# Designing a minibinder against ribose-5-phosphate isomerase

The target is a ribose-5-phosphate isomerase from Clostridiaceae, and the sequence used here may be just one domain of it. The site lies on helices, where hydrophobic side chains sit among charged ones.

Target sequence: MSIEEKYELIIRAICEVKGIEKDDIFTILKDNNCKYLLFLMMRKYKCNYTDRVKEKLNINNNRTINTNLKKAKEKFLINRDFRETYFEISNLVQNEIKKTGEKIS

The binder is a helical protein of 80 residues.

Starting design: MSPEEYKEIFRALGNKKESERLVRKVKKVIRELLREYREAKGDPEKQEKLKKQIVMLVNIIGPKMEKAERDRILKELGLI

Predicted complex (target, then binder):
Amino acid sequence: MSIEEKYELIIRAICEVKGIEKDDIFTILKDNNCKYLLFLMMRKYKCNYTDRVKEKLNINNNRTINTNLKKAKEKFLINRDFRETYFEISNLVQNEIKKTGEKIS
Amino acid sequence: MSPEEYKEIFRALGNKKESERLVRKVKKVIRELLREYREAKGDPEKQEKLKKQIVMLVNIIGPKMEKAERDRILKELGLI
């Protein structure tokens, strides 16, 4: 699965679970919880920050990535609703990756 | 949870002072989840979700939780 395919799958999964219009990246980036989920999912599934992905996310430097990841990890440890949302999104992403792997292999 | 996810979350603890504060907060979260687990008798799906979260958090803080306390929690959850 390519980086762009992982990126699009993660965005779609967040939108589905959070009730956001499909592929509405702007709403994701405006909501800190959705943004933290995005950074955690990209880290979990090794969705690298290519120049194209950085452009779509309006990321200028790696400090922004690292700062958001630190905050997201702390929220994951402390906030139950955030953790449950994380697992719902992760399950959707994992299931789609499994379908792709089963068809390819 | 995979070993890599476990290490990744554990690295979020930062320096020693921040780590100790965060561990105290996580222990409070574990106690709150245990209370909810007990109250969710009759809702096995909810109990299973709570149990998985409790085990994950206990494993994340690991040796920073006293062994006796960890064992009591795991026994209550039916895991030992």

At the outset, binder helices 2 and 3 rest against the target's Phe76, Leu77, Ile78 and Phe87, with polar contacts nearby. All structures and effects here come from comparing computer predictions, not from measurement. Each mutant is made from, and judged against, the best design so far, called the current lead.

## E36I and Q53R

Problem: What happens when E36I removes a charge from binder helix 2 and Q53R adds one to helix 3?

Solution: Predicted binding is greatly reduced, so the starting design stays. Binder Glu36 forms a salt bridge with target Arg80, and binder Gln53 hydrogen-bonds to target Arg83 and Glu84. The mutant cannot be placed reliably. Losing an acid and adding a base near two arginines probably causes repulsion, though neither change is isolated.

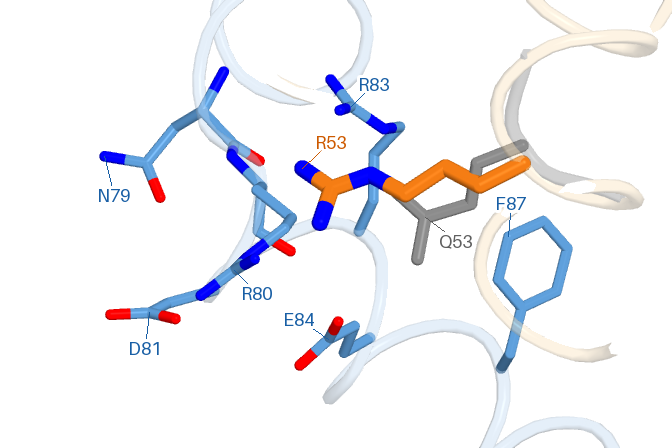
Q53R laid onto the earlier pose, with the old side chain gray, the new one orange, and target residues, including Arg80, Arg83 and Glu84, blue. Throughout, dashed lines are the polar contacts of just the one model drawn; only those that persist from model to model count as bonds in the text.

## I9L and L13I

Problem: I9L and L13I only move side-chain branches in binder helix 1. Does that matter?

Solution: Predicted binding is improved, and this mutant becomes the current lead. Neither original residue touches the target consistently. Now binder Leu9 lies against target Lys70, Lys73 and Glu74, while binder Ile13 grazes Lys70 and Glu74. The new shapes may fit the carbon stems of these charged residues better, but the credit belongs to the pair.

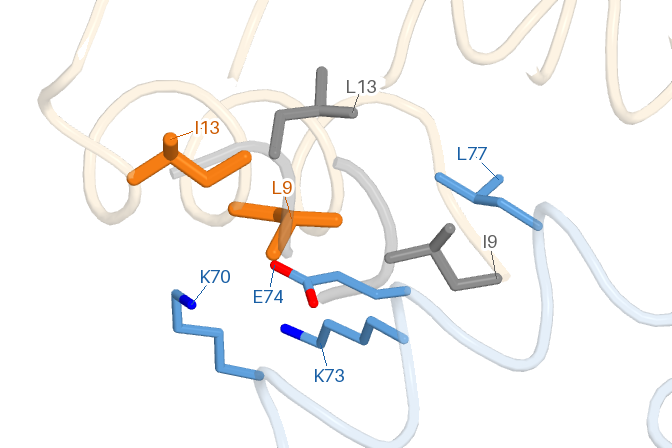
I9L and L13I near target Lys70, Lys73, Glu74 and Leu77, with the old binder laid onto the new pose.

## V29G and L33K

Problem: How does binder helix 2 respond to glycine and lysine, in V29G and L33K?

Solution: The mutant is far less likely to bind, by the model, and is dropped. In the current lead, binder Val29 meets target Ile78 and binder Leu33 meets target Arg80; afterwards, no dependable arrangement emerges. Glycine removes packing and can loosen a helix, while lysine brings positive charge near arginine. Either could contribute.

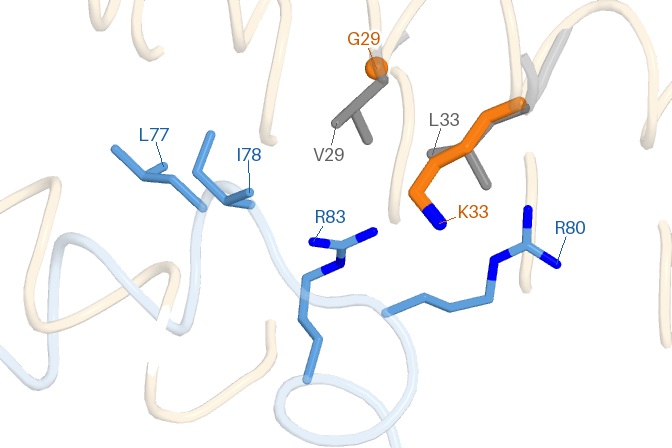
V29G and L33K laid onto the earlier pose, near target Leu77, Ile78, Arg80 and Arg83.

## V26A

Problem: V26A trims two methyl groups from binder helix 2. What would you expect?

Solution: This change is expected to reduce affinity sharply, so valine stays. Binder Val26 sits against target Leu77, and with alanine the model finds no convincing complex. The shorter side chain probably leaves a gap in the hydrophobic contact.

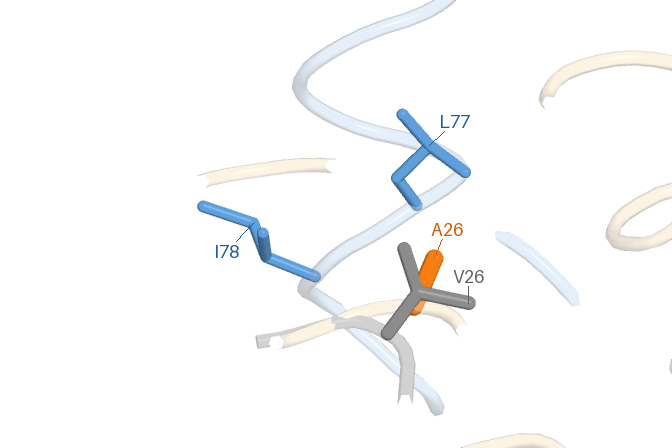
V26A beside target Leu77 and Ile78.

## L22F

Problem: What does an aromatic ring do in binder helix 2, with L22F?

Solution: Predicted binding is strongly reduced, and leucine is retained. Binder Leu22 contacts target Leu77 and Ile78. Phenylalanine instead meets target Lys73 and Leu77, and the binder docks differently. The rigid ring is hydrophobic too, but seems not to fit the original arrangement.

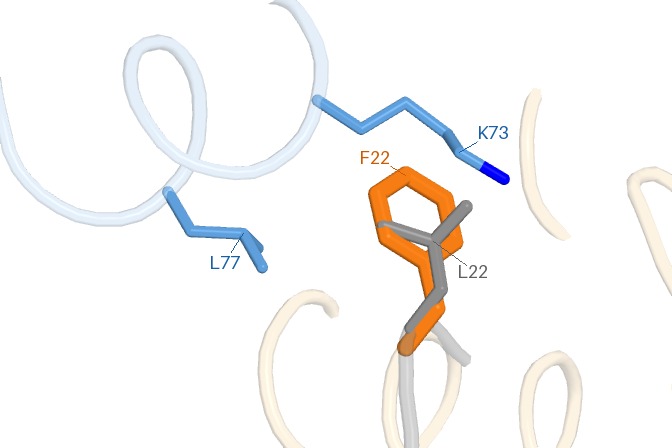
L22F near target Lys73 and Leu77, with the old binder laid onto the new pose.

## A12E

Problem: A12E adds an acid to binder helix 1. Which way does the prediction go?

Solution: The change is expected to enhance affinity and is carried forward. Binder Ala12 only brushes target Lys70, whereas glutamate forms a salt bridge with target Lys73. Binder Leu9 also gains a backbone hydrogen bond to that lysine, and binder Phe10 settles against target Lys73 and Phe76. The charge pair plausibly helps seat the helix.

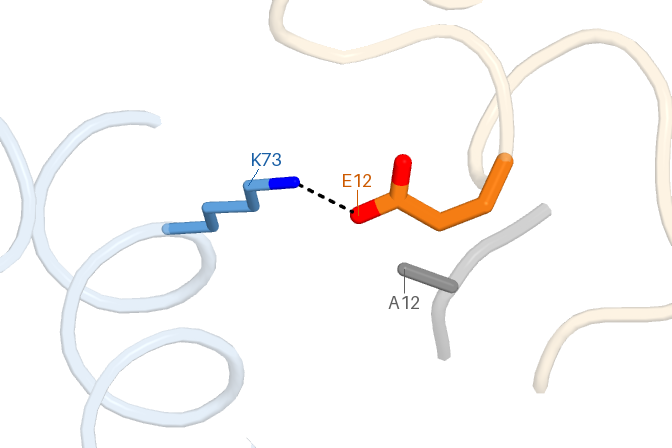
A12E beside target Lys73, with the old binder laid onto the new pose.

## M56F

Problem: What follows when M56F trades a flexible chain for a ring in binder helix 3?

Solution: Predicted binding is reduced, so methionine stays. Binder Met56 reaches target Phe76, Arg83 and Phe87, but phenylalanine keeps only Phe76. Although binder Leu9 picks up target Glu74, it loses its hydrogen bond to target Lys73. Binder Phe10 also leaves that lysine, and binder Met1 leaves target Lys44. Methionine's flexibility may let it follow this uneven surface.

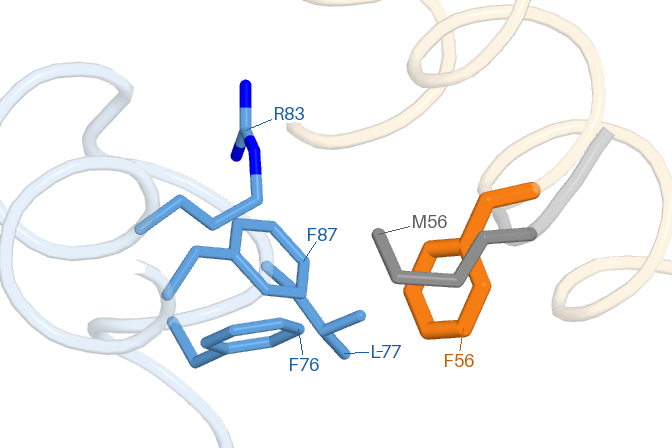
M56F among target Phe76, Leu77, Arg83 and Phe87.

## L22R

Problem: How does a long, positive side chain fare in binder helix 2, with L22R?

Solution: By the model, this mutant is much less likely to bind, and it is set aside. In the current lead, binder Leu22 nestles against target Glu74, Leu77 and Ile78. Arginine merely skims target Lys70 and Glu74. Together with L22F, this suggests that both shape and hydrophobicity matter here.

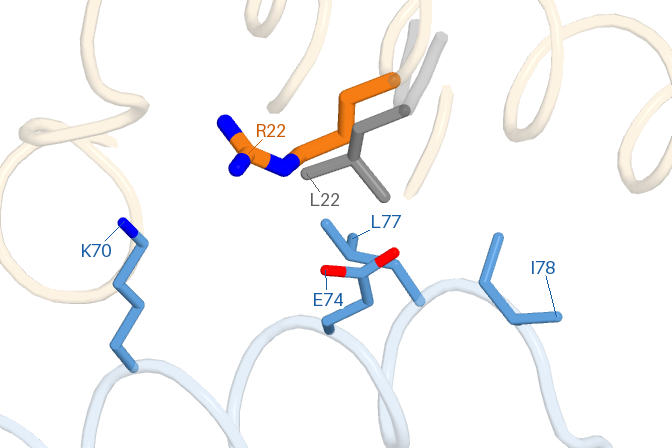
L22R near target Lys70, Glu74, Leu77 and Ile78.

## E12H

Problem: E12H puts histidine into binder helix 1. What is the effect?

Solution: The change is expected to reduce affinity, and glutamate remains. The salt bridge from binder Glu12 to target Lys73 disappears, and histidine finds no lasting partner. A new contact between binder Met1 and target Tyr86 apparently does not compensate. Glutamate outperforms both alanine and histidine, which points to its charge.

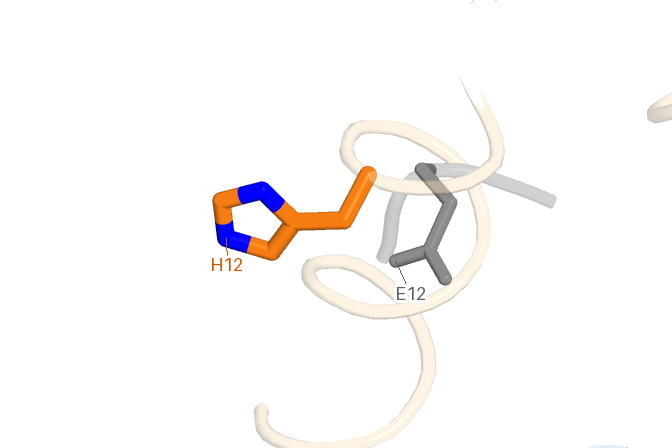
E12H, with the old binder laid onto the new pose and no target residue close enough to draw.

## L9I and E18I

Problem: What comes of pairing L9I in binder helix 1 with E18I in the following loop?

Solution: Predicted binding is reduced, and neither change is kept. Binder residue 9 retains its backbone hydrogen bond to target Lys73 but shifts its packing from target Arg43 to Lys44. Binder Glu18 lies near the like-charged target Glu74, while its replacement has no stable contact. Relieving that repulsion might seem helpful, so the contacts do not readily explain the loss.

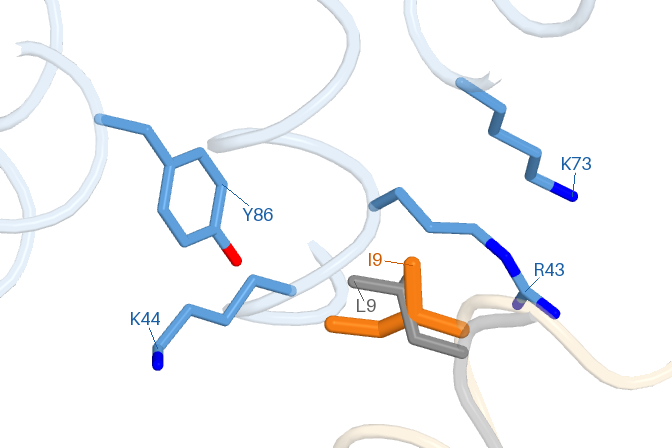
L9I near target Arg43, Lys44, Lys73 and Tyr86.

## V26T and Q53E

Problem: V26T adds a hydroxyl to binder helix 2, and Q53E adds a charge to helix 3. What is the net result?

Solution: The model rates this mutant less likely to bind, and the current lead stands. Binder Gln53 hydrogen-bonds to target Arg83 and touches target Phe87; glutamate instead makes salt bridges with target Arg80 and Arg83. Binder Met1 also gains target Tyr86. However, binder Thr26 hardly reaches target Leu77, where valine packs. Given V26A, that loss may outweigh the new bridges, but Q53E is untested alone.

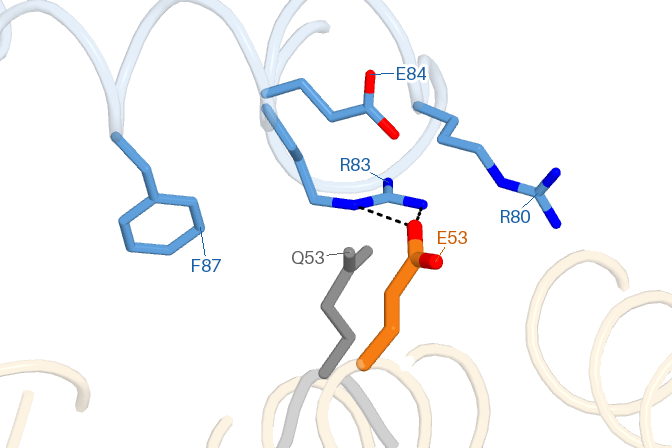
Q53E among target Arg80, Arg83, Glu84 and Phe87.

## E36A

Problem: What does E36A, a swap of acid for alanine in binder helix 2, do?

Solution: It is expected to reduce affinity and is not adopted. Alanine has no steady hold on the target, so the salt bridge from binder Glu36 to target Arg80 is lost. As a single change, this supports the bridge's value more directly than E36I with Q53R does.

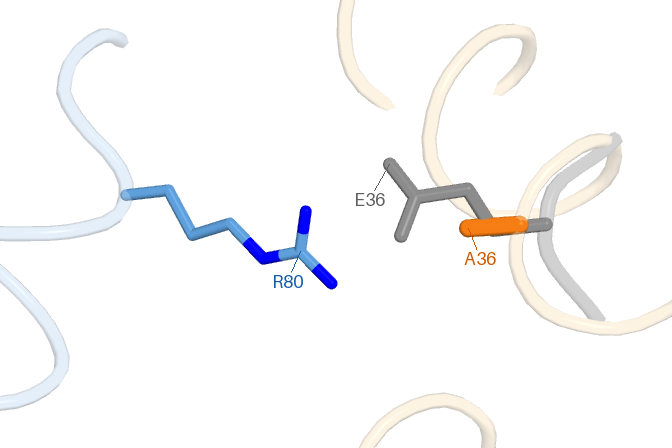
E36A beside target Arg80.

## L9I and V29I

Problem: Suppose L9I in binder helix 1 comes with V29I in helix 2. What then?

Solution: Predicted binding is greatly reduced, and both changes are discarded. In the current lead, binder Leu9 engages target Arg43 and Lys73, and binder Val29 rests on target Ile78. The mutant has no trustworthy placement. An extra carbon at position 29 might crowd the interface, but L9I may share the blame.

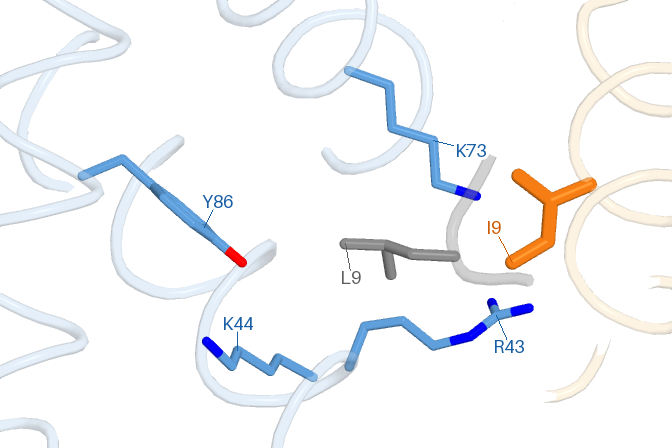
L9I laid onto the earlier pose, near target Arg43, Lys44, Lys73 and Tyr86.

## R35K

Problem: R35K exchanges one base for another in binder helix 2. Does the prediction move?

Solution: Predicted binding is essentially unchanged, and the current lead stays. Neither side chain makes a persistent contact with the target, and the charge is preserved, which probably explains the indifference.

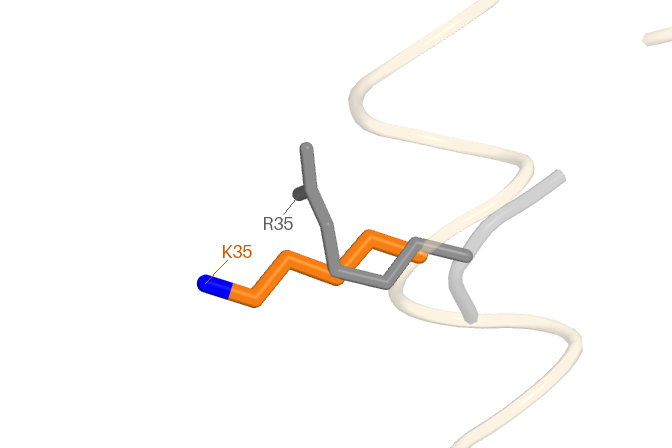
R35K, with no target residue close enough to draw.

## E18Q

Problem: What happens when E18Q turns an acid into an amide in the binder's loop?

Solution: The mutant is about as likely to bind as before, by the model, and is not carried forward. Glutamine removes the like-charge pairing with target Glu74 but gains no regular partner. That repulsion may cost little, perhaps because a loop can move.

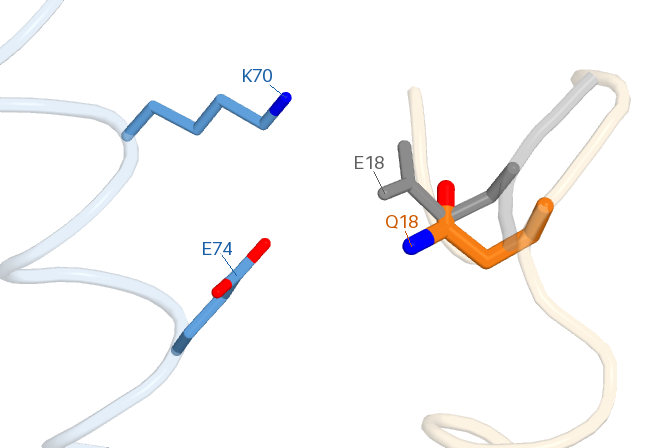
E18Q near target Lys70 and Glu74.

## V29Y

Problem: V29Y gives binder helix 2 a large aromatic side chain. How does it fare?

Solution: A large drop in affinity is predicted, so valine stays. Binder Val29 fits against target Ile78, whereas tyrosine leaves the complex uncertain. Every mutant altering this position fares badly, which suggests a space sized for valine, although only tyrosine is tested alone.

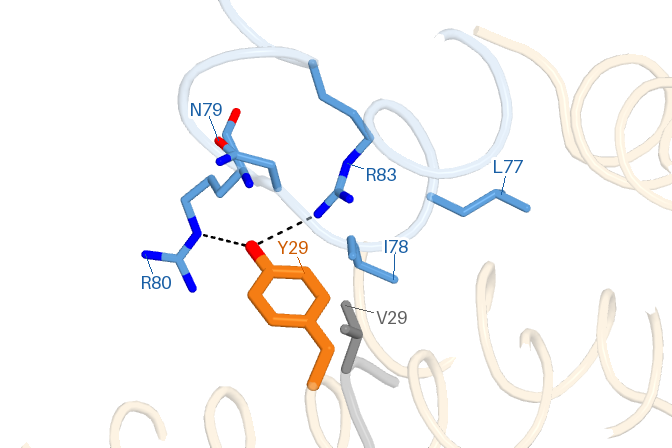
V29Y near target Leu77, Ile78, Asn79, Arg80 and Arg83.

## L57P

Problem: What does L57P do in binder helix 3?

Solution: Predicted binding is severely reduced, and the change is rejected. Binder Leu57 presses on target Leu77; with proline, no reliable docking is found. Proline lacks both leucine's reach and the backbone amide hydrogen that helices use, so it may damage packing and fold together.

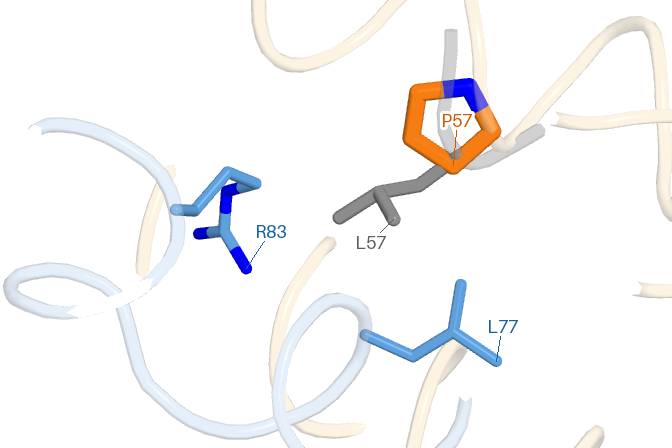
L57P laid onto the earlier pose, near target Leu77 and Arg83.

## K52F

Problem: K52F replaces a charge with a ring in binder helix 3. What is your guess?

Solution: The mutant is more likely to bind, by the model, and becomes the current lead. Binder Lys52 has no consistent target partner, but phenylalanine lies against target Phe87. Binder Leu9 also gains contact with target Lys44. Pairing the rings probably extends the hydrophobic interface from a previously unused position.

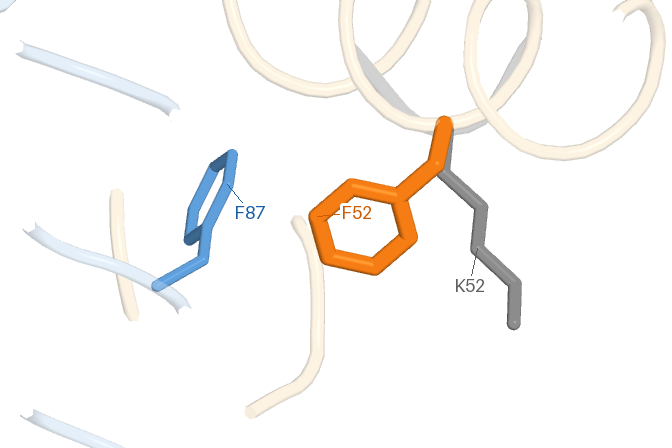
K52F beside target Phe87.

## The resulting design

The best design carries I9L, A12E, L13I and K52F, and its predicted binding is greatly improved over the start, with a confidently modelled interface.

Final sequence: MSPEEYKELFREIGNKKESERLVRKVKKVIRELLREYREAKGDPEKQEKLKFQIVMLVNIIGPKMEKAERDRILKELGLI

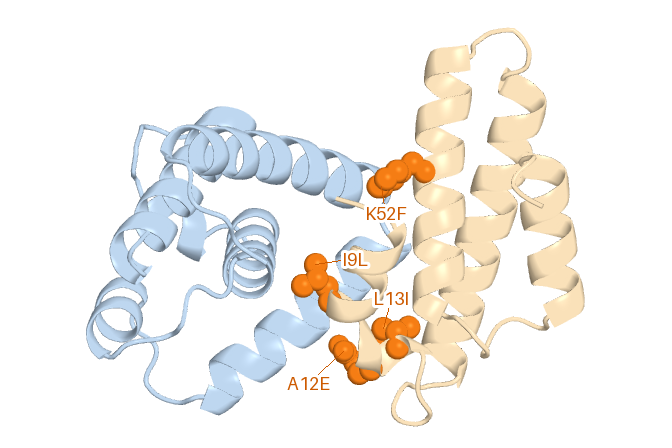
The whole final complex, with the target pale blue, the binder pale orange, and side chains that differ from the start as orange spheres.

## What this target wants from a binder

The predictions favor closely fitted aliphatic side chains around target Leu77 and Ile78, supplied by binder Leu22, Val26, Val29 and Leu57, with Ile13 and the untested Ile60 alongside. Near target Phe76 and Phe87, they favor flexible methionine at binder position 56 and phenylalanine at 52. In helix 1, binder Leu9 and Ile13 are preferred as a pair.

Around this core, the predictions favor acids facing the target's bases: binder Glu12 with target Lys73, and binder Glu36 with target Arg80. Binder Gln53 adds hydrogen bonds to target Arg83 and Glu84, while conservative changes at binder positions 18 and 35 make little difference.

They argue against shrinking binder Val26, placing rings at 22, 29 or 56, arginine at 22, proline at 57, or removing either salt bridge. Positive charges at binder positions 33 and 53 also look unfavorable, though that evidence comes only from paired changes.